Computed mutation series for a nanobody against the C-terminal domain of DnaA from Tannerella forsythia

The target was the chromosomal replication initiator protein DnaA, C-terminal domain-containing, from Tannerella forsythia. In bacteria, DnaA starts chromosome replication by binding DNA at the origin.

Target sequence: MKEWALVNRACRACGVSKEELLSNSRKRDVVVARQMLCYVLRKKGYAWQMCGRVVGRDHATAMHGARVFAEQLSLGETLTVHVWQAFEGANALIASAGDRTCSF

The binder was a nanobody (VHH) of 119 residues.

Starting nanobody sequence: QVKLQESGGGLVQPGESLTLSCAVSVRLSSDVLVGWYRQAPGKQREMVASIFTTGTAIYLDSVKGRFTVSRDNTKNTVKLQMNSLKPEDTAIYYCNADVLRSSGVDTYWGQGTQVTVSS

Here is the predicted structure of the unmutated complex.
Amino acid sequence: MKEWALVNRACRACGVSKEELLSNSRKRDVVVARQMLCYVLRKKGYAWQMCGRVVGRDHATAMHGARVFAEQLSLGETLTVHVWQAFEGANALIASAGDRTCSF
Amino acid sequence: QVKLQESGGGLVQPGESLTLSCAVSVRLSSDVLVGWYRQAPGKQREMVASIFTTGTAIYLDSVKGRFTVSRDNTKNTVKLQMNSLKPEDTAIYYCNADVLRSSGVDTYWGQGTQVTVSS
């Protein structure tokens, strides 16, 4: 399913496992990963209920998470910008091997 | 309802420059994230540049150093200066705005402007 490809990309960008992402973990990296994934799914046109289902939450939590992620992006928050850039670069990685996350 | 209108696309030779412009129908406040995406034939749409309210910009690695994004909040415009254009930059370029709401985020796209860099 194409949602799982986005889940895998978000996990790689944020350095978290799928199990952590779907858990009740409140670790910052895991919370940011869920929030980023809700933001990305919405940006791709998914209904809020589907955004919530993908991250194991209700639609209101998905809406809030996406809003928080977008707000942190607009403010230039360091972790948020970093994971967003890694996520968007991963979409381009099929054509390039020079990304810092790939060179690790 | 937010409307985005791109302009400035065209056909150029390698090494030339273009400036894309996007007119945004809402005030460019801290609640509006803006950026540029592109889609080449047979490829998925990819982020090219985003600019935050702080003035900080991020870029796709392959365009960094060649492209510059800017926002003019007074004129409600977002621009993409594209220097040293390459055939690989050939794509439809889309202006994007994400509007932060009290709950959630609304995403808007322009119709796109074609940029073609001949070989």
């Amino acid at each position: 399913m194409k949602e799982w490809a986005l889940v895998n990309r978000a996990c790689r960008a944020c350095g978290v496992s799928k199990e952590e992402l779907l858990s009740n973990s409140r670790k910052r990296d895991v919370v940011v990963a869920r929030q980023m994934l809700c933001y990305v799914l919405r940006k791709k046109g998914y209904a809020w209920q589907m955004c919530g289902r993908v991250v194991g939450r209700d639609h209101a939590t998905a809406m809030h998470g996406a809003r928080v992620f977008a707000e942190q992006l607009s403010l230039g928050e360091t972790l948020t910008v970093h994971v967003w850039q890694a996520f968007e670069g991963a979409n381009a990685l099929i054509a390039s091997a020079g990304d810092r996350t790939c060179s690790f | 309802q937010v409307k985005l209108q791109e302009s400035g696309g065209g056909l150029v030779q390698p090494g030339e420059s273009l400036t894309l412009s996007c007119a945004v129908s809402v005030r460019l406040s801290s609640d509006v994230l803006v950026g540029w995406y592109r889609q080449a034939p047979g490829k998925q749409r990819e982020m090219v540049a985003s600019i935050f309210t702080t003035g900080t910009a991020i870029y796709l690695d392959s365009v960094k150093g060649r492209f510059t994004v800017s926002r003019d909040n007074t004129k409600n415009t977002v621009k993409l200066q594209m220097n040293s254009l390459k055939p690989e930059d050939t794509a439809i370029y889309y202006c994007n705005a994400d509007v932060l709401r009290s709950s959630g985020v609304d995403t808007y796209w322009g119709q796109g402007t074609q940029v073609t860099v001949s070989s």

Residues were numbered sequentially along each chain shown, not by an antibody scheme. All mutations were made in the nanobody. The structures and the rankings alike came from a structure prediction model, and no experiment has confirmed any of them.

In the starting model, the nanobody covered a mostly helical face of the target. Its CDR3 lay by target residues Y39, K43, R67, A70 and E71: D98 formed a salt bridge with K43 and a hydrogen bond with Y39, N96 hydrogen-bonded to K43, and L100 rested on R67, A70 and E71. CDR1 contributed L33, set against target A70, L73 and S74. In CDR2, F52 met target L73 and V81, T53 hydrogen-bonded to the backbone of S74, and I58 lay on Q85. Framework residues Y37, M47 and W109 added contacts to target K43 and E88. The site thus combined a greasy strip with positively charged residues.

1. The first step made one CDR2 mutation, T53G. It ranked better than the starting design and became the best design so far. T53 had used its side chain to hydrogen-bond to the backbone of target S74; G53 had no side chain to do so and made only slight contact there. The lost bond does not explain the gain, though glycine's small size may have eased a close fit.

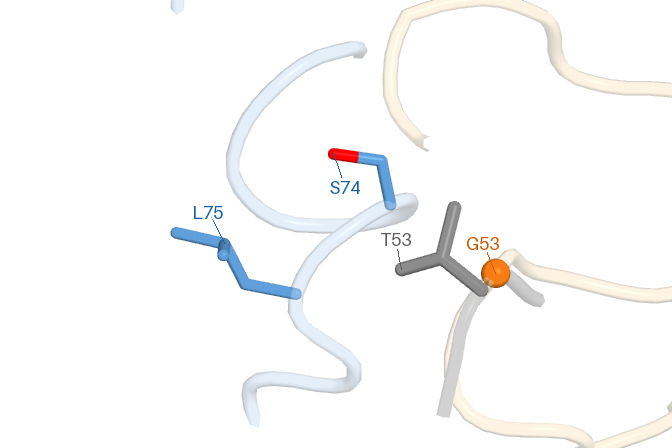
Close-up of T53G beside target residues S74 and L75, with the old side chain in gray, the new one in orange and the target in blue. Here and below, any dashes link polar atoms that lie close in one sampled model; the text goes by what most predictions agree on, which may be fewer bonds.

2. This step paired I58T in CDR2 with G104M in CDR3. The double mutant ranked far worse, so the T53G design remained the best so far. I58 had lain against target W84 and Q85, while G104 had lightly touched W48, M63 and R67. The model gave no trustworthy placement for the variant, so its new contacts could not be read. Threonine is more polar than isoleucine and may have suited W84 less, but the two mutations were not separated.

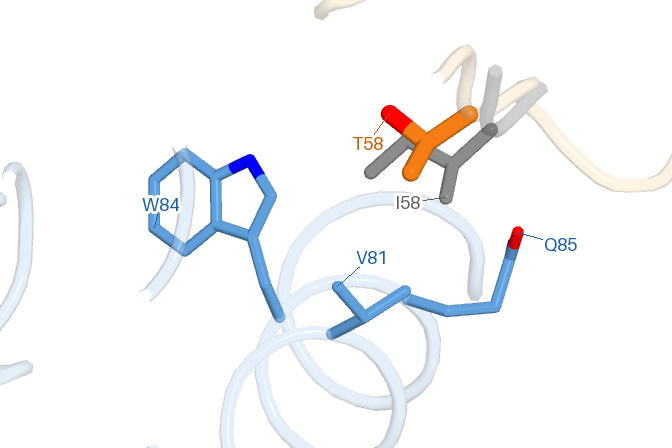
Close-up of I58T, laid onto the earlier design's pose, with target residues V81, W84 and Q85.

3. Two CDR3 mutations, D98I and R101Y, were made together. The result ranked far worse and was not carried forward. D98 had formed a salt bridge with target K43 and had both hydrogen-bonded to and lain against Y39; R101 had only grazed R67. The prediction for the variant was not confident. Isoleucine carries no charge to pair with K43, a likely contributor, although R101Y could also have played a part.

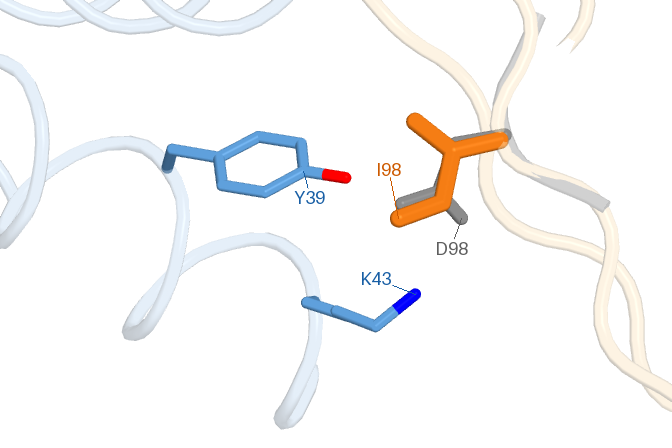
Close-up of D98I, laid onto the earlier design's pose, with target residues Y39 and K43.

4. T54S and T56N in CDR2 were combined with N96S in CDR3. This triple mutant ranked far worse, leaving the best design so far unchanged. The nanobody shifted on the target. T54 had rested on target L75, whereas S54 formed a backbone-to-backbone hydrogen bond with S74. T56 had lightly met V81, and N56 held no lasting contact. S96 kept the hydrogen bond to K43 that N96 had made. These local changes do not account for so large a drop.

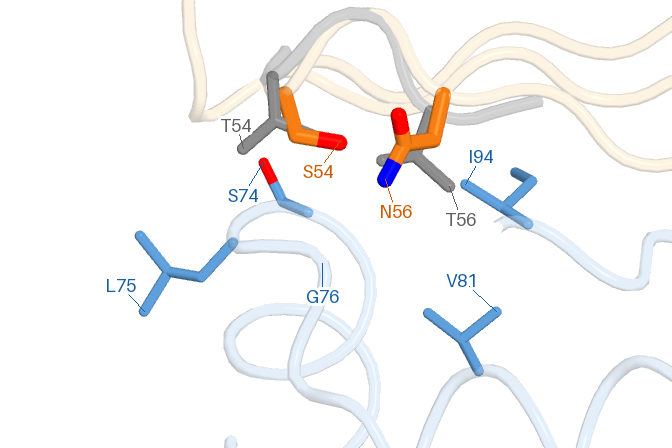
Close-up of T54S and T56N with target residues S74, L75, G76, V81 and I94.

5. The mutations here were L33Y in CDR1, F52Y in CDR2 and T107V in CDR3. Together they ranked far worse, and the T53G design was kept. L33 had been set against target A70, L73 and S74, F52 against L73 and V81, and T107 against K43. No reliable pose came back for the variant. Both tyrosines put a polar hydroxyl near a largely greasy surface, which may have hurt, but the fault cannot be assigned to any one mutation.

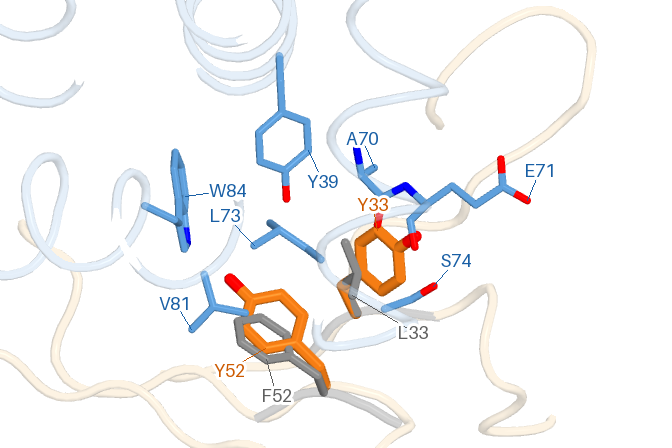
Close-up of L33Y and F52Y, laid onto the earlier design's pose, with target residues Y39, A70, E71, L73, S74, V81 and W84.

6. T54S in CDR2 was joined by L100I and S103D in CDR3. The trio ranked better and became the best design so far. S54 kept the contact with target L75 and added a backbone-to-backbone hydrogen bond with S74. I100 lay on R67, A70 and E71, where L100 had met only A70 and E71. S103 had brushed M63; D103 rested against it. Elsewhere, the unmutated D106 gained a salt bridge with target R42. The added contacts fit the improvement, but how much each mutation gave is unknown.

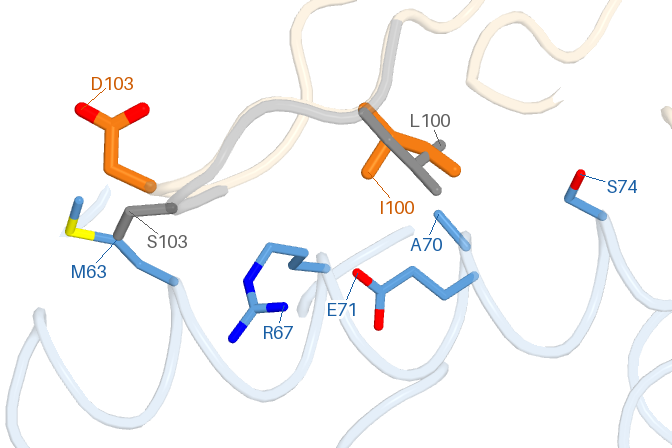
Close-up of L100I and S103D with target residues M63, R67, A70, E71 and S74.

7. This step combined I58V in CDR2 with V105Y in CDR3. The pair ranked better and became the best design so far. V58 touched target W84 as well as Q85, where I58 had met only Q85. V105 had lain on Y39 and A66 and hydrogen-bonded to R42 through its backbone. Y105 instead used its side chain to hydrogen-bond to the backbone of Y39 and K43, and spread over Y39, R42, K43, W48 and A66. Tyrosine's large, aromatic and partly polar side chain probably suited this mixed surface. Some contacts were lost, including a hydrogen bond from Y37 to target E88, and the two mutations were not tested apart.

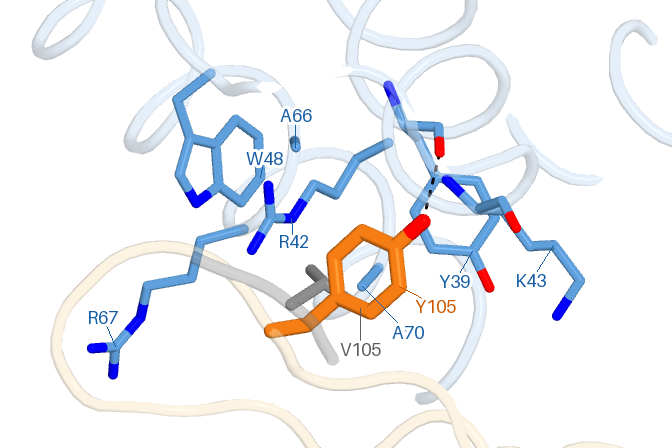
Close-up of V105Y with target residues Y39, R42, K43, W48, A66, R67 and A70.

8. G53L and S54A in CDR2 were made with R101K in CDR3. The combination ranked far worse, and the design from step 7 stayed in place. G53 had only skimmed target S74, S54 had bonded to S74 backbone to backbone, and R101 had used its backbone to hydrogen-bond to R67. The variant had no dependable pose. Leucine is far bulkier than glycine and may have crowded S74, though the other two mutations remain possible causes.

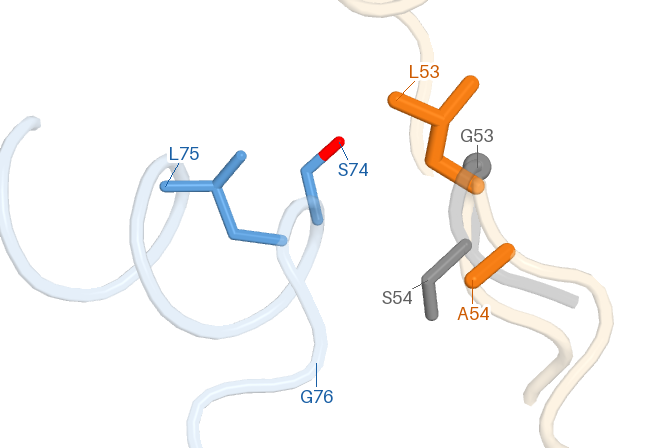
Close-up of S54A and G53L, laid onto the earlier design's pose, with target residues S74, L75 and G76.

9. Here G53A and T56I in CDR2 accompanied D98S in CDR3. The triple mutant ranked far worse and was dropped. G53 had sat lightly by target S74, T56 had rested on V81, and D98 had held its hydrogen bond to Y39 and salt bridge with K43. The model was unsure where the variant sat. Serine is polar but uncharged, so it could not have kept the salt bridge; that loss is a plausible cause, not an isolated one.

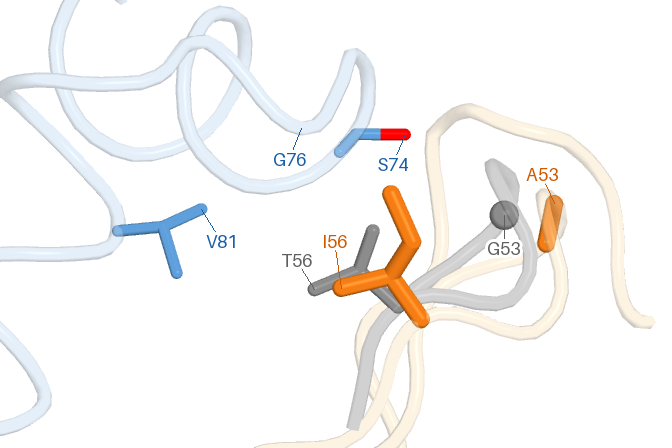
Close-up of T56I and G53A, laid onto the earlier design's pose, with target residues S74, G76 and V81.

10. Two CDR2 mutations, F52W and S54R, were tried together. They ranked far worse, and the best design so far did not change. F52 had lain against target L73, S74 and V81, and S54 had made its backbone-to-backbone hydrogen bond with S74. The variant's placement could not be trusted. Both new side chains are larger than the ones they replaced and may not have fitted, but their effects cannot be told apart.

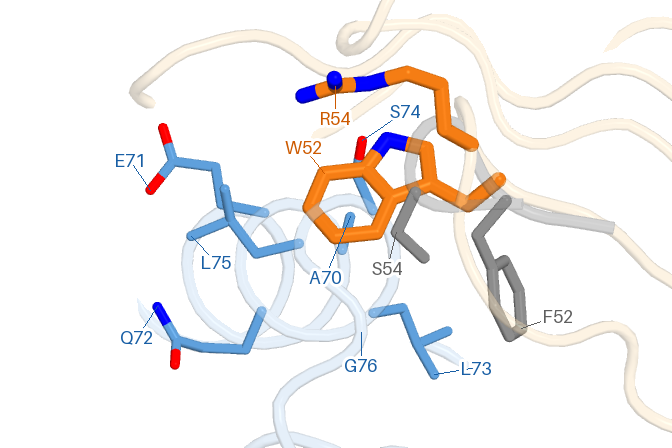
Close-up of F52W and S54R, laid onto the earlier design's pose, with target residues A70, E71, Q72, L73, S74, L75 and G76.

11. The single CDR3 mutation G104K was made next. It ranked worse, a plain rather than a large drop, and was not kept. G104 had formed a backbone-to-backbone hydrogen bond with target M63; K104 only lightly touched M63 and R67. M47 and S50 gained contact with W84, while L33 lost A70, Y37 lost K43 and T56 lost V81. A long side chain where glycine has none probably disturbed the close backbone contact.

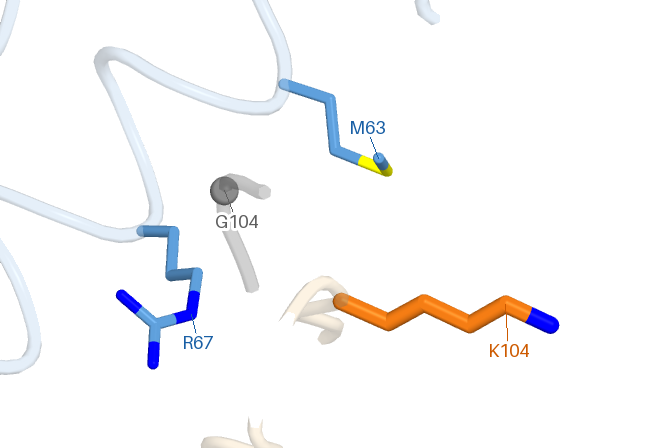
Close-up of G104K, with the old binder laid onto the new pose, and target residues M63 and R67.

12. L33Y in CDR1 was paired with R101Q in CDR3. This pair ranked far worse, so the step 7 design was retained. L33 had rested on target A70 and L73, and the backbone of R101 had hydrogen-bonded to R67. Again the variant's pose was too uncertain to read. Tyrosine is bulkier and more polar than leucine, which may have suited the greasy A70 and L73 poorly, but R101Q was not ruled out.

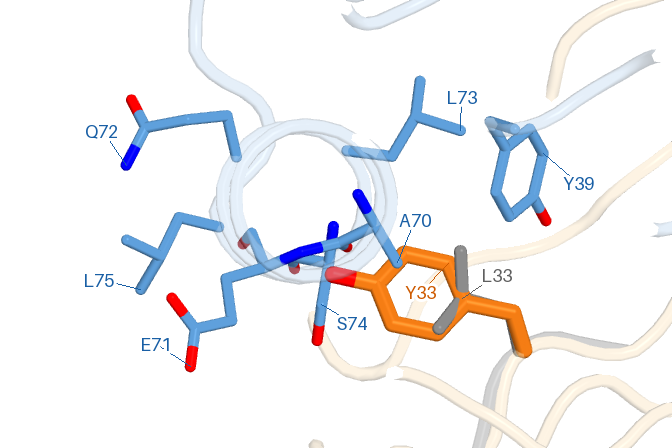
Close-up of L33Y, laid onto the earlier design's pose, with target residues Y39, A70, E71, Q72, L73, S74 and L75.

13. S30F in CDR1 and R101W in CDR3 formed the next pair. The variant ranked far worse and was set aside. Both original residues had worked through their backbones, S30 hydrogen-bonding to target S74 and R101 to R67. The model found no convincing arrangement for the variant. Two bulky aromatic side chains may have disturbed these close approaches, though the contacts do not show which mattered.

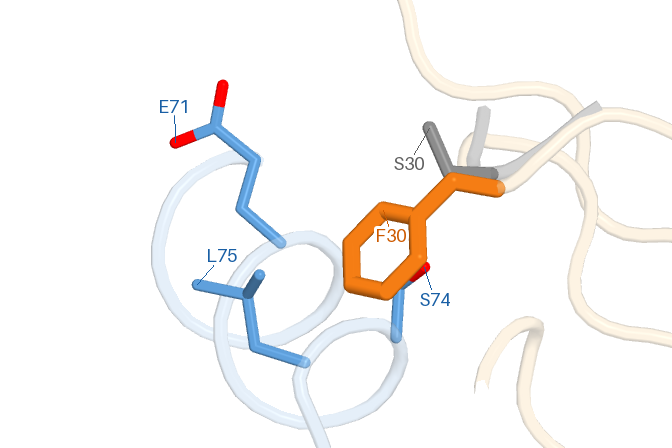
Close-up of S30F, laid onto the earlier design's pose, with target residues E71, S74 and L75.

14. This step made N96D and S102K, both in CDR3. It ranked far worse, and the best design so far stood. N96 had hydrogen-bonded to target K43, and S102 had hydrogen-bonded to R67 through its backbone. The variant's pose was not reliable. Aspartate should not be repelled by K43, whereas K102 would have brought positive charge near the positive R67. That may have contributed, but the pair was never split.

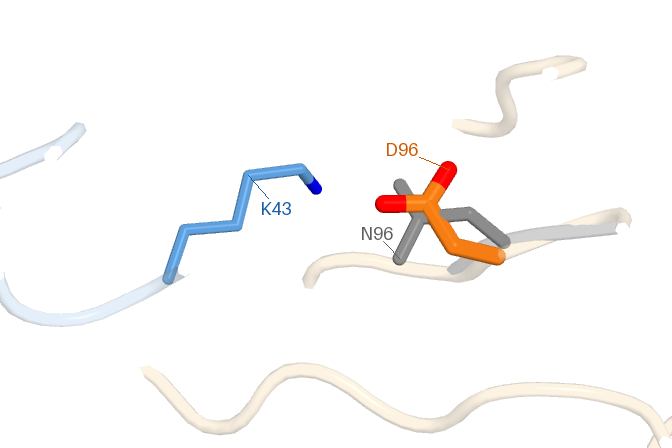
Close-up of N96D, laid onto the earlier design's pose, with target residue K43.

15. S30L in CDR1 was made alone. It ranked far worse and was not carried forward. The nanobody shifted on the target, L30 held no lasting contact, and the backbone hydrogen bond from S30 to target S74 disappeared, as did the one between G104 and M63. Replacing a small polar residue with a larger greasy one probably upset the fit of CDR1.

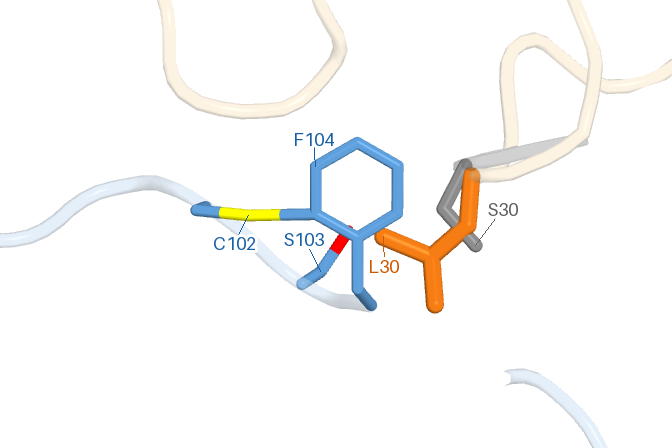
Close-up of S30L, with the old binder laid onto the new pose, and target residues C102, S103 and F104.

16. D98K, in CDR3, was also made alone. It ranked far worse, leaving the best design so far as it was. D98 had hydrogen-bonded to target Y39 and formed a salt bridge with K43. The model could not place the variant with confidence. Lysine puts a positive charge opposite the positive K43, so repulsion in place of attraction is the likely reason.

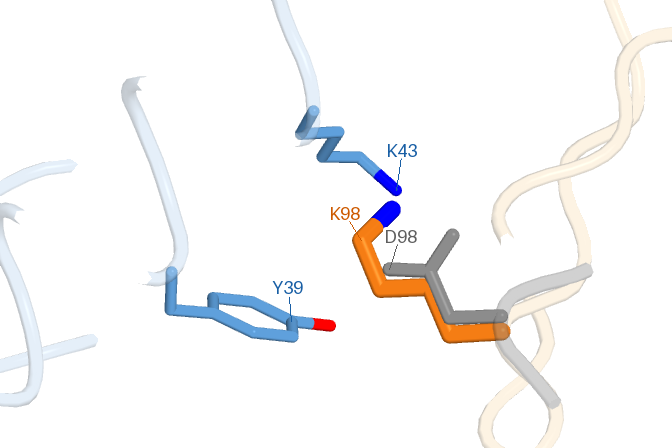
Close-up of D98K, laid onto the earlier design's pose, with target residues Y39 and K43.

17. F52L in CDR2 was combined with D103Y and Y105D in CDR3. The triple mutant ranked far worse and was rejected. F52 had covered target L73, S74 and V81, D103 had rested on M63, and Y105 had spread over Y39, R42, K43, W48 and A66 while bonding to the backbone of Y39 and K43. No firm pose emerged. Aspartate lacks tyrosine's broad ring and could not have replaced that coverage, but the other mutations may share the blame.

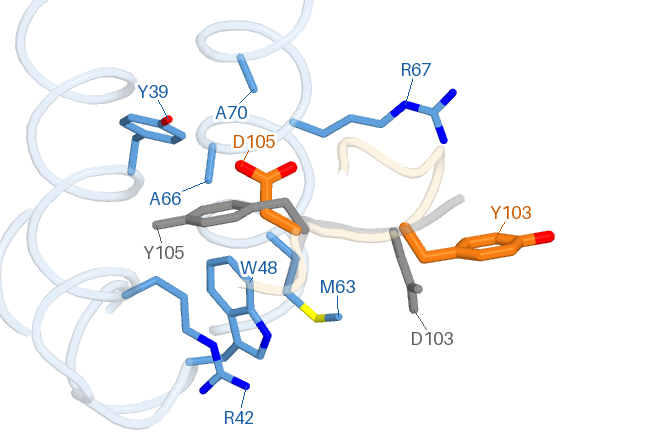
Close-up of Y105D and D103Y, laid onto the earlier design's pose, with target residues Y39, R42, W48, M63, A66, R67 and A70.

18. D98E, a single CDR3 mutation, kept the negative charge. It nevertheless ranked far worse, and the step 7 design was kept. D98 had made the same hydrogen bond to target Y39 and salt bridge with K43 as before, and the variant again lacked a confident pose. Glutamate is longer than aspartate, so charge alone was probably not enough and side-chain length seems to have mattered too.

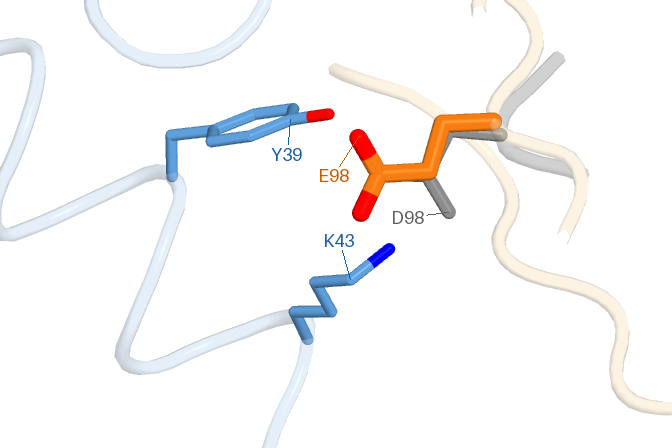
Close-up of D98E, laid onto the earlier design's pose, with target residues Y39 and K43.

The overall best was therefore the design from step 7, carrying T53G, T54S, I58V, L100I, S103D and V105Y. It ranked far better than the starting design, and its predicted interface was confident.

Final nanobody sequence: QVKLQESGGGLVQPGESLTLSCAVSVRLSSDVLVGWYRQAPGKQREMVASIFGSGTAVYLDSVKGRFTVSRDNTKNTVKLQMNSLKPEDTAIYYCNADVIRSDGYDTYWGQGTQVTVSS

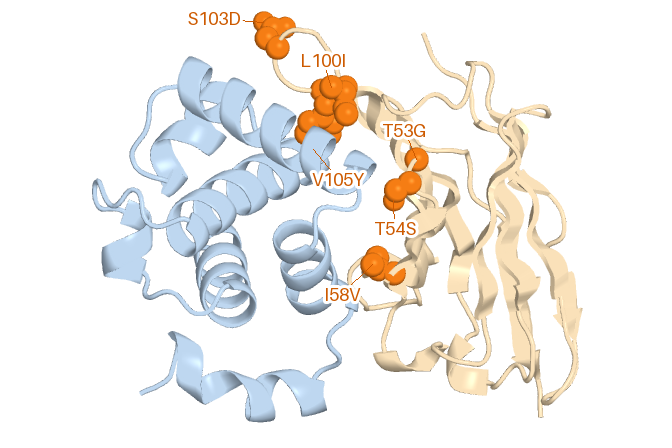
The whole final complex, with the target in pale blue, the binder in pale orange and the side chains that differ from the start as orange spheres.

Taken together, the predictions favored a binder that matched both the charged and the greasy parts of this target. The clearest requirement was at position 98, facing target Y39 and K43. Aspartate was favored there, and lysine and glutamate each ranked far worse alone, so both negative charge and short length appeared to matter. Position 105 favored a large aromatic residue that could also hydrogen-bond, covering target Y39 to W48 and A66, though V105Y arrived with I58V.

Against the greasy strip of target A70, L73 and V81, the predictions favored keeping L33 and F52. Every replacement tried there ranked far worse, but always alongside other mutations. Valine at 58, by target W84 and Q85, and isoleucine at 100, by R67, A70 and E71, belonged to improved combinations, as did S54 and D103.

Small residues were favored where the backbone ran close to the target. G53 ranked better than threonine in a direct test, S30L alone ranked far worse, and G104K alone ranked worse. Changes at R101 and S102, whose backbones met target R67, never helped, but none was tested alone. The predictions therefore advised against positive charge opposite K43, bulk at positions 30 and 104, and disturbing the aspartate at 98. Whether any of these designs binds remains unknown.